Substitutions in a minibinder against the co-chaperone HscB homolog from Myxococcota

The binder covers a mostly helical surface of the target, an HscB co-chaperone homolog, along with an adjoining loop. This surface combines a patch of nonpolar side chains with a stretch rich in arginine and glutamate.

Target sequence: MQPGLEPFDPALDHFARLGLDRAWRLDRSALEDAYLARSRRYHPDRHAVADASTRRAALEHSSAINEAYQVLRDRVRRAEYLVKLAGVDLDSSDPQTGAPHPEQSFLIEMIERRERLEAVTAGGEAALEQLREEVDDELEQVFDAGVAALERGDTGAAAGAFVHRRYLQRFSDEVGAQLDELEADSG

Starting binder sequence: MRRRPTDDDLDDLAERLAERFADGFDPEGALEFLLEAAEEIGPMAAVDFMWDFMMERRRQERRQ

In silico complex, binder last:
């Protein structure tokens, strides 16, 4: 009789599932090694001839390990996940655990950035490339501030910074789309 | 409000957004809409809808 796999525990967070300490700073080699070892252990091919209960457990473990890896390998997803573990889920509409409500300053920033994009687009491709570099620098600064807030335990400040980062990312994407449009017209 | 908006909820908001600003963008009306939408579908989804509205209008104005 072949022993089955341990039961799937859906309550484990992504760090625990990979046997890693919950932390912002993560050794990429340790993450890769943890993922590969667990992926091999739970791979469906290794359990193809087991009973149905064992095959289901293998699939549940494998799926959760893949998701944990995908979240933790991405700097932005890892940061937002740590904020979620601290009690604020940026993707939730629940008023008690969701992202903070937008303020008037957010709208003012949206308007100013739209006007900035119009003015810079008139200056052509080089001006747009410079704007993209400026926005990318702002993204890094906002992200670093959010991480610093996380590391000092200020979940509210971290959540606010990562909301602002999401907005800046959308603006960066729009600048990129404008650049693509100019390059296609030139081409 | 439920934890996740439905496709019907999102369609309703899109119609209201388009109708609210059919005659032009109004910053005070935009803030009111943003706050209403945030109560209904959550702050991040409301920001996404407002952003998409502003950028689509910009693209339409550029095309003439």
């Amino acid at each position: 009789m072949q022993p089955g796999l341990e039961p799937f525990d859906p309550a484990l967070d992504h760090f625990a599932r990979l046997g890693l300490d919950r932390a912002w700073r993560l050794d990429r080699s340790a993450l890769e090694d943890a993922y590969l070892a667990r992926s091999r252990r739970y791979h469906p091919d290794r359990h193809a001839v087991a009973d149905a209960s064992t095959r289901r457990a293998a699939l549940e473990h494998s799926s959760a390990i893949n998701e944990a890896y995908q979240v933790l390998r991405d700097r932005v997803r890892r940061a937002e996940y740590l904020v979620k573990l601290a009690g604020v889920d940026l993707d939730s509409s629940d008023p008690q655990t969701g992202a903070p409500h937008p303020e008037q300053s957010f709208l003012i920033e949206m308007i100013e950035r739209r006007e900035r994009l119009e003015a810079v687009t008139a200056g052509g491709e080089a001006a747009l490339e410079q704007l993209r570099e400026e926005v990318d620098d702002e993204l890094e600064q906002v992200f670093d501030a959010g991480v610093a807030a996380l590391e000092r335990g200020d979940t509210g400040a971290a959540a606010g910074a990562f909301v602002h980062r999401r907005y800046l990312q959308r603006f960066s994407d729009e600048v990129g789309a404008q650049l693509d449009e100019l390059e296609a017209d030139s081409g | 409000m439920r934890r996740r908006p439905t496709d019907d909820d999102l369609d309703d908001l899109a119609e209201r957004l388009a109708e609210r600003f059919a005659d032009g963008f109004d910053p005070e009306g935009a803030l009111e809409f943003l706050l209403e939408a945030a109560e209904e579908i959550g702050p991040m989804a409301a920001v996404d809808f407002m952003w998409d509205f502003m950028m689509e209008r910009r693209r339409q104005e550029r095309r003439q």

At the start, binder helix 2 lies against target L107, while helix 3 runs past target M110, R114, R170 and E174. The binder has 64 residues, so all higher numbers belong to the target. Every structure and effect on binding described here is computed, reflecting a prediction model's assessment of the interface rather than a measurement. Each step modifies the best design so far, called the incumbent, and is compared with it.

Step 1. V47W, in helix 3, makes the design more likely to bind, by the model, and is carried forward. The valine rests against target P102 and F106, whereas the tryptophan reaches M110, Y167 and R170 and hydrogen bonds to the Y167 backbone. The pose shifts: binder F25, A30 and L31 pick up target E115, I111 and I108, respectively, while some contacts lapse, including that of binder M50 with M110. The longer reach and the reseating of the binder may both contribute.

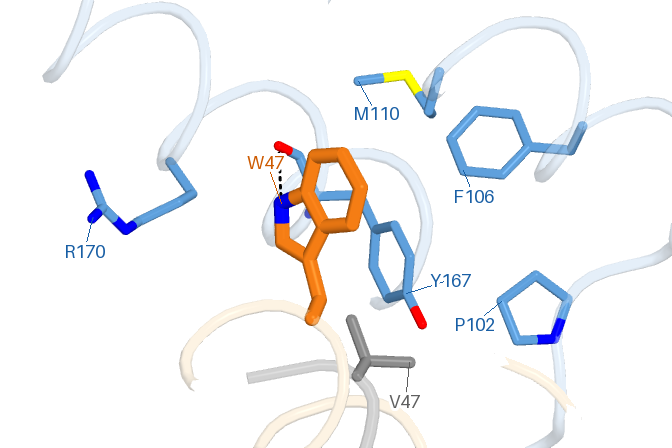
V47W near target P102, F106, M110, Y167 and R170, with the old side chain in gray, the new one in orange and target residues in blue. Each close-up shows one of several predicted models, with close polar atoms joined by dashes; the text follows the consensus of the predictions, so the two can differ.

Step 2. W47M leaves the predicted likelihood of binding about the same, so the incumbent keeps W47. Methionine gives up target M110 and the backbone hydrogen bond, but retains Y167 and R170 and adds R166. This suggests that a long, largely nonpolar side chain matters more here than the ring or its hydrogen bond.

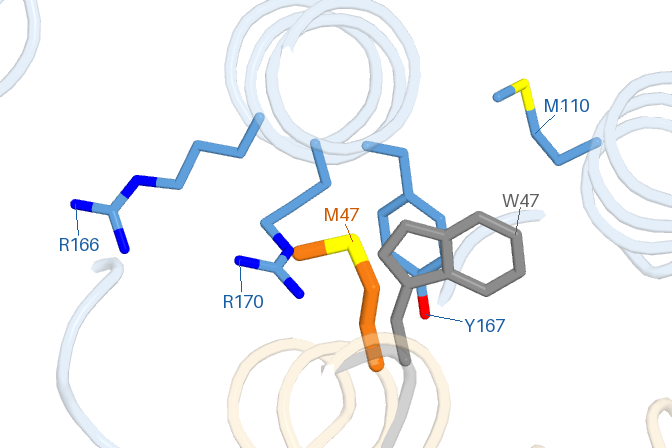
W47M beside target M110, R166, Y167 and R170.

Step 3. With L31E, in helix 2, the model finds binding far less likely, and the substitution is dropped. The leucine sits against target L107 and I108, and the glutamate variant cannot be placed reliably on the target. A plausible cause is the cost of stripping water from a carboxylate in such nonpolar surroundings.

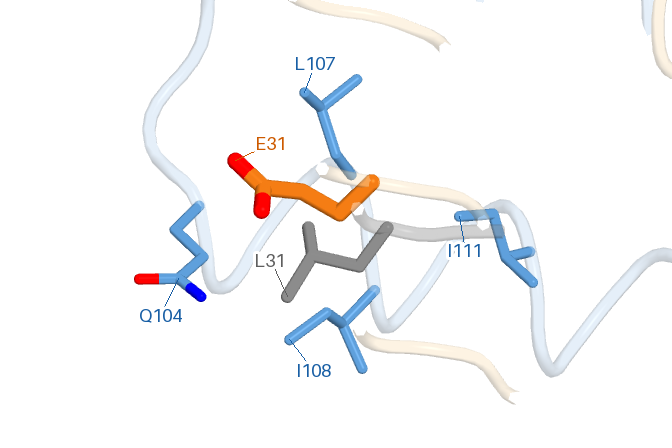
L31E with target Q104, L107, I108 and I111.

Step 4. M54Q, in helix 3, yields a design that the model considers more likely to bind, and it becomes the incumbent. The methionine lies against target R114, while the glutamine makes no consistent contact with the target in this prediction. A polar amide may suit the charged surroundings, but the contacts do not explain the gain.

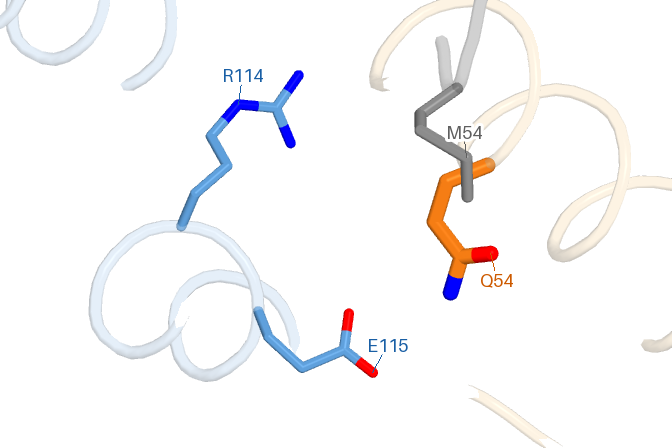
M54Q near target R114 and E115.

Step 5. D48Y, also in helix 3, is less likely to bind by the model's assessment, so D48 stays. The aspartate forms a salt bridge with target R170, whereas tyrosine only leans against that arginine. Binder W51 gains a contact with target L117, but this apparently does not make up for the lost charge pairing.

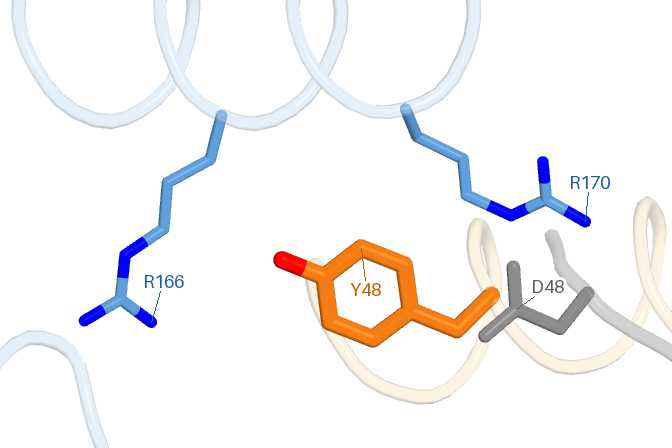
D48Y beside target R166 and R170.

Step 6. The model rates W51M, in helix 3, as more likely to bind, and the substitution is retained. Tryptophan contacts target I111 and R114; methionine keeps R114 and extends to R170, F171 and E174. Its flexible chain probably fits better than a rigid ring between F171 and the aliphatic stems of the charged residues. Binder R58 also gains a contact with target Q178 and a salt bridge with E181.

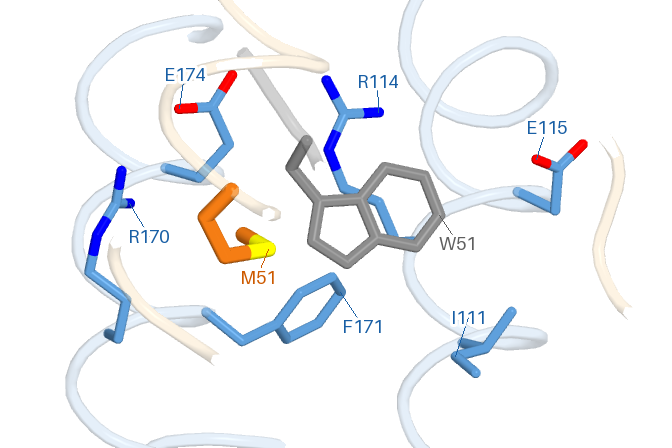
W51M among target I111, R114, R170, F171 and E174.

Step 7. R58E, late in helix 3, has little effect on the modelled likelihood of binding, and the incumbent stands. Arginine forms salt bridges with target E118 and E181 and touches Q178. Glutamate instead pairs with R114, but comes close to the like charges of E118 and E174, and binder R62 loses its salt bridge to target D185. On this surface of mixed charge, the gains and losses seem to cancel.

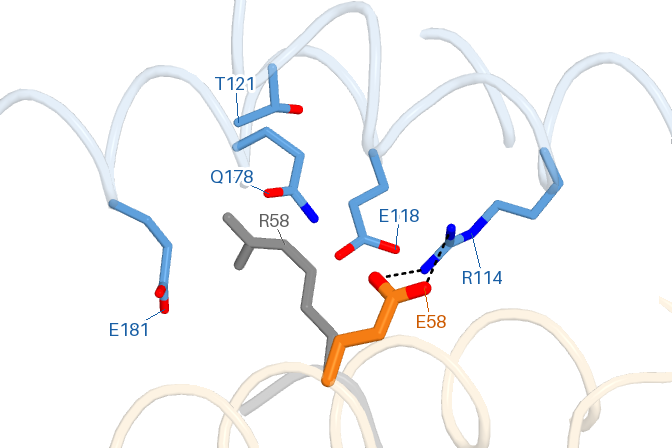
R58E with target R114, E118, Q178 and E181.

Step 8. Binding is predicted to be less likely with L31A, which is discarded. The incumbent's leucine now spans target L107, I108 and I111, and alanine falls short of I111. Other contacts rearrange: binder L35 gains target L107, for example, but M44 loses V163 and W47 loses its hydrogen bond to Y167. A methyl group appears too small to fill the patch and hold the binder in the same seat.

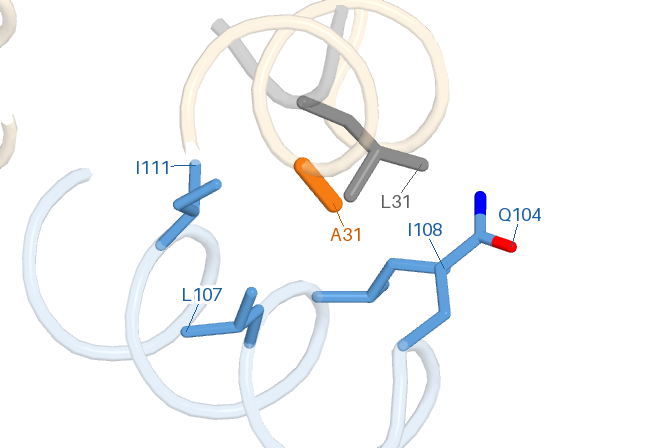
L31A against target L107, I108 and I111.

Step 9. L31D and M55L together leave the design far less likely to bind, by the model, and neither is kept. In the incumbent, L31 covers target L107, I108 and I111, and M55, in helix 3, touches E174. The variant has no dependable predicted placement. The resemblance to L31E casts suspicion on the aspartate, although the two substitutions are not tested separately.

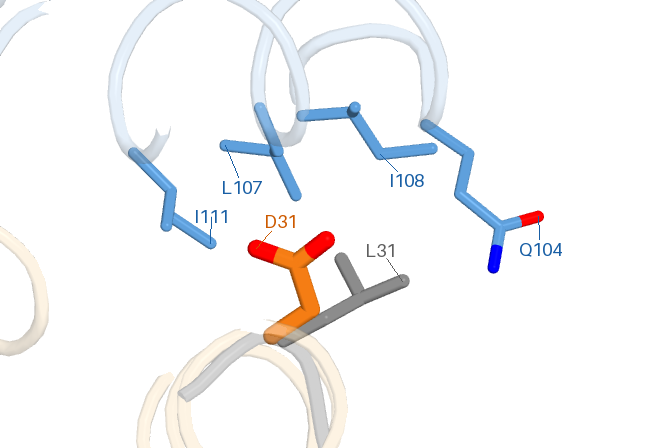
L31D near target L107, I108 and I111, with the variant laid onto the earlier design's pose.

Step 10. L31I makes the design less likely to bind in the prediction, and leucine remains. Isoleucine keeps target I108 and picks up Q104, but loses L107 and I111. Because the two side chains have the same size and similar hydrophobicity, the difference probably lies in shape, with isoleucine branching closer to the backbone.

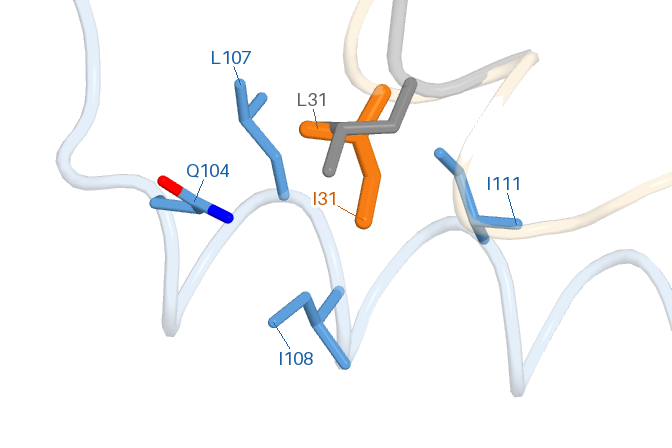
L31I beside target Q104, L107, I108 and I111.

Step 11. R59K, late in helix 3, is about as likely to bind as the incumbent, by the model, and is not adopted. Arginine forms a salt bridge with target E181, while lysine finds no regular partner on the target. That bridge therefore seems to add little, as is common for charge pairs exposed to solvent.

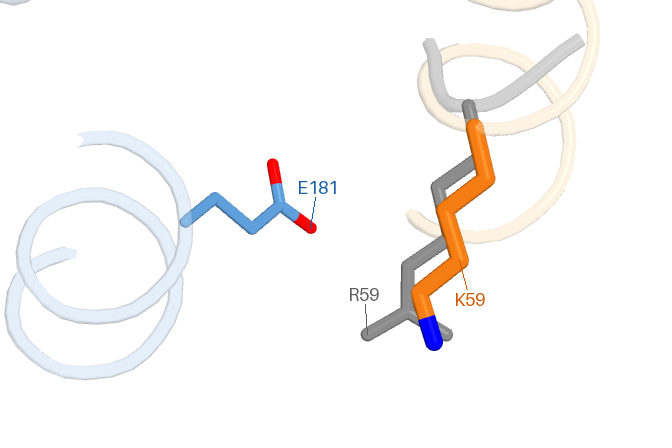
R59K near target E181.

Step 12. Combining M55A with R58E gives a design that is more likely to bind, according to the model, and both pass into the incumbent. M55 lies against target E174, whereas alanine only grazes E174 and R114. E58 again exchanges the salt bridges to E118 and E181 for one to R114, and binder R62 again loses target D185. E58 still sits against the like-charged E118, but is no longer close to E174. Since R58E alone changes little on the same background, the gain appears to require M55A, either by itself or in concert with the glutamate. The smaller side chain may leave room for the nearby charges to settle.

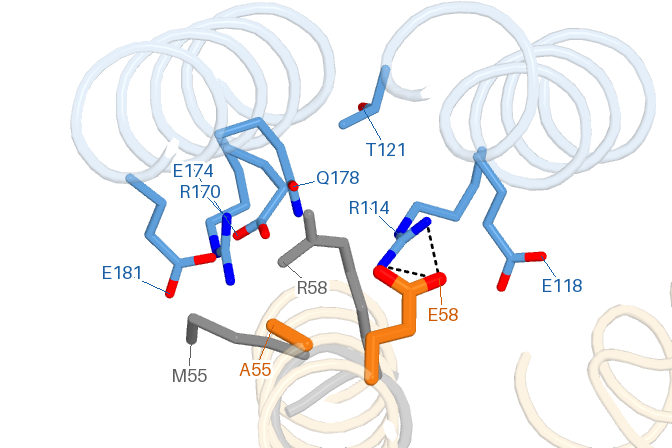
M55A and R58E with target R114, E118, E174 and E181.

Step 13. For F25M, in the loop before helix 2, the predicted likelihood of binding is essentially unchanged, and F25 is kept. Phenylalanine touches target I111, R114 and E115, while methionine has no lasting contact; binder L34 also loses I111. The contacts alone would suggest a penalty, so these may be peripheral interactions.

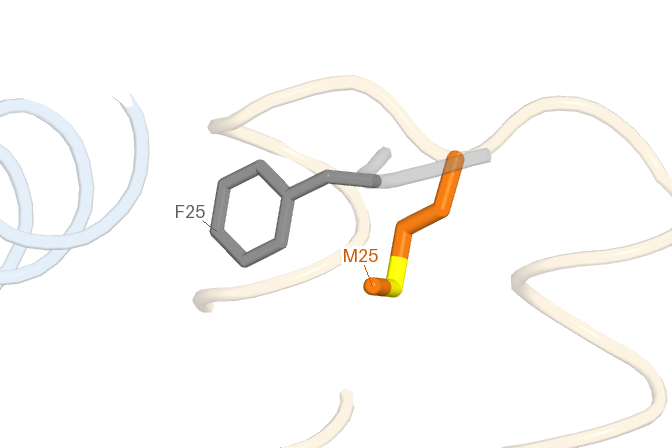
F25M, with the old binder laid onto the new pose and no target residue close enough to be drawn.

Step 14. E61Q, near the end of helix 3, makes no appreciable difference to how likely the model finds binding, and the incumbent is unchanged. The glutamate has no persistent target partner, and glutamine merely brushes E118, so charge here seems unimportant. Binder M51 loses target F171 and E174 without evident cost.

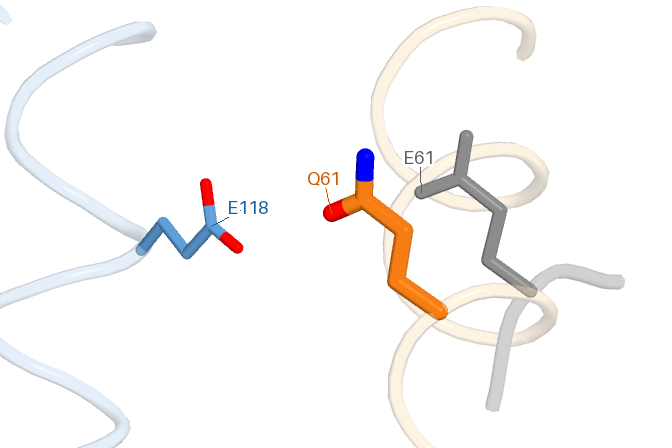
E61Q near target E118.

Step 15. With L34F, in helix 2, the model sees binding as about equally likely, and L34 stays. Leucine contacts target I111, whereas phenylalanine meets L107 and Y167, apparently trading one nonpolar contact surface for another. Binder M51 again loses target F171 and E174.

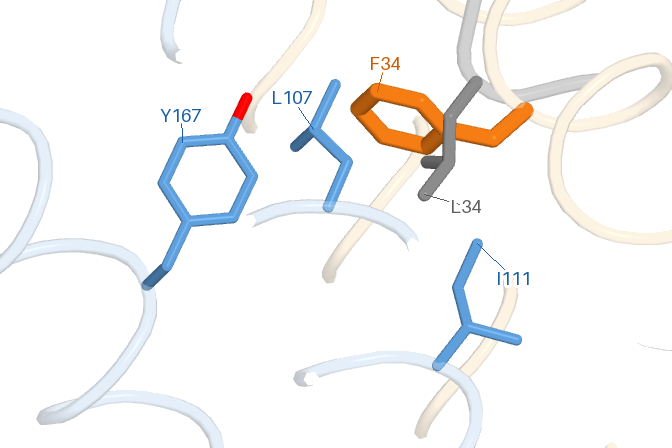
L34F among target L107, I111 and Y167.

The best design is the incumbent from step 12, which carries V47W, W51M, M54Q, M55A and R58E. By the model, it is far more likely to bind than the starting design, and its interface is predicted with confidence.

Final binder sequence: MRRRPTDDDLDDLAERLAERFADGFDPEGALEFLLEAAEEIGPMAAWDFMMDFQAERERQERRQ

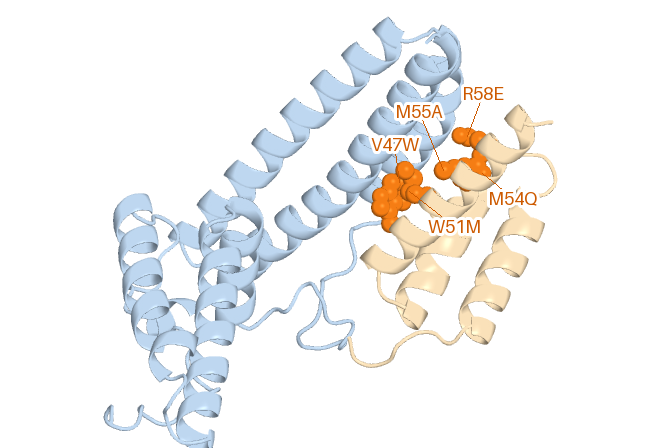
The whole final complex, with the target in pale blue, the binder in pale orange and side chains that differ from the start as orange spheres.

Against this target, the predictions favor a nonpolar core flanked by polar residues. Binder position 31 is the most demanding of those tested: leucine covers target L107, I108 and I111, and both alanine and isoleucine do worse. Position 47 suits a long side chain, tryptophan or methionine, that reaches target Y167 and R170, and position 51 favors methionine over tryptophan. Binder P43 and M44 also meet the target around Y167, although neither is varied.

Around the target's charged stretch, the predictions favor aspartate over tyrosine at binder position 48, near target R170, and glutamine at 54, which lies against target R114 in the final complex. They also favor alanine at 55 when paired with glutamate at 58. Positions 25, 34, 59 and 61 tolerate the replacements tried. The main things to avoid are a shortened or reshaped side chain at 31 and, above all, an acidic one facing the target's nonpolar patch.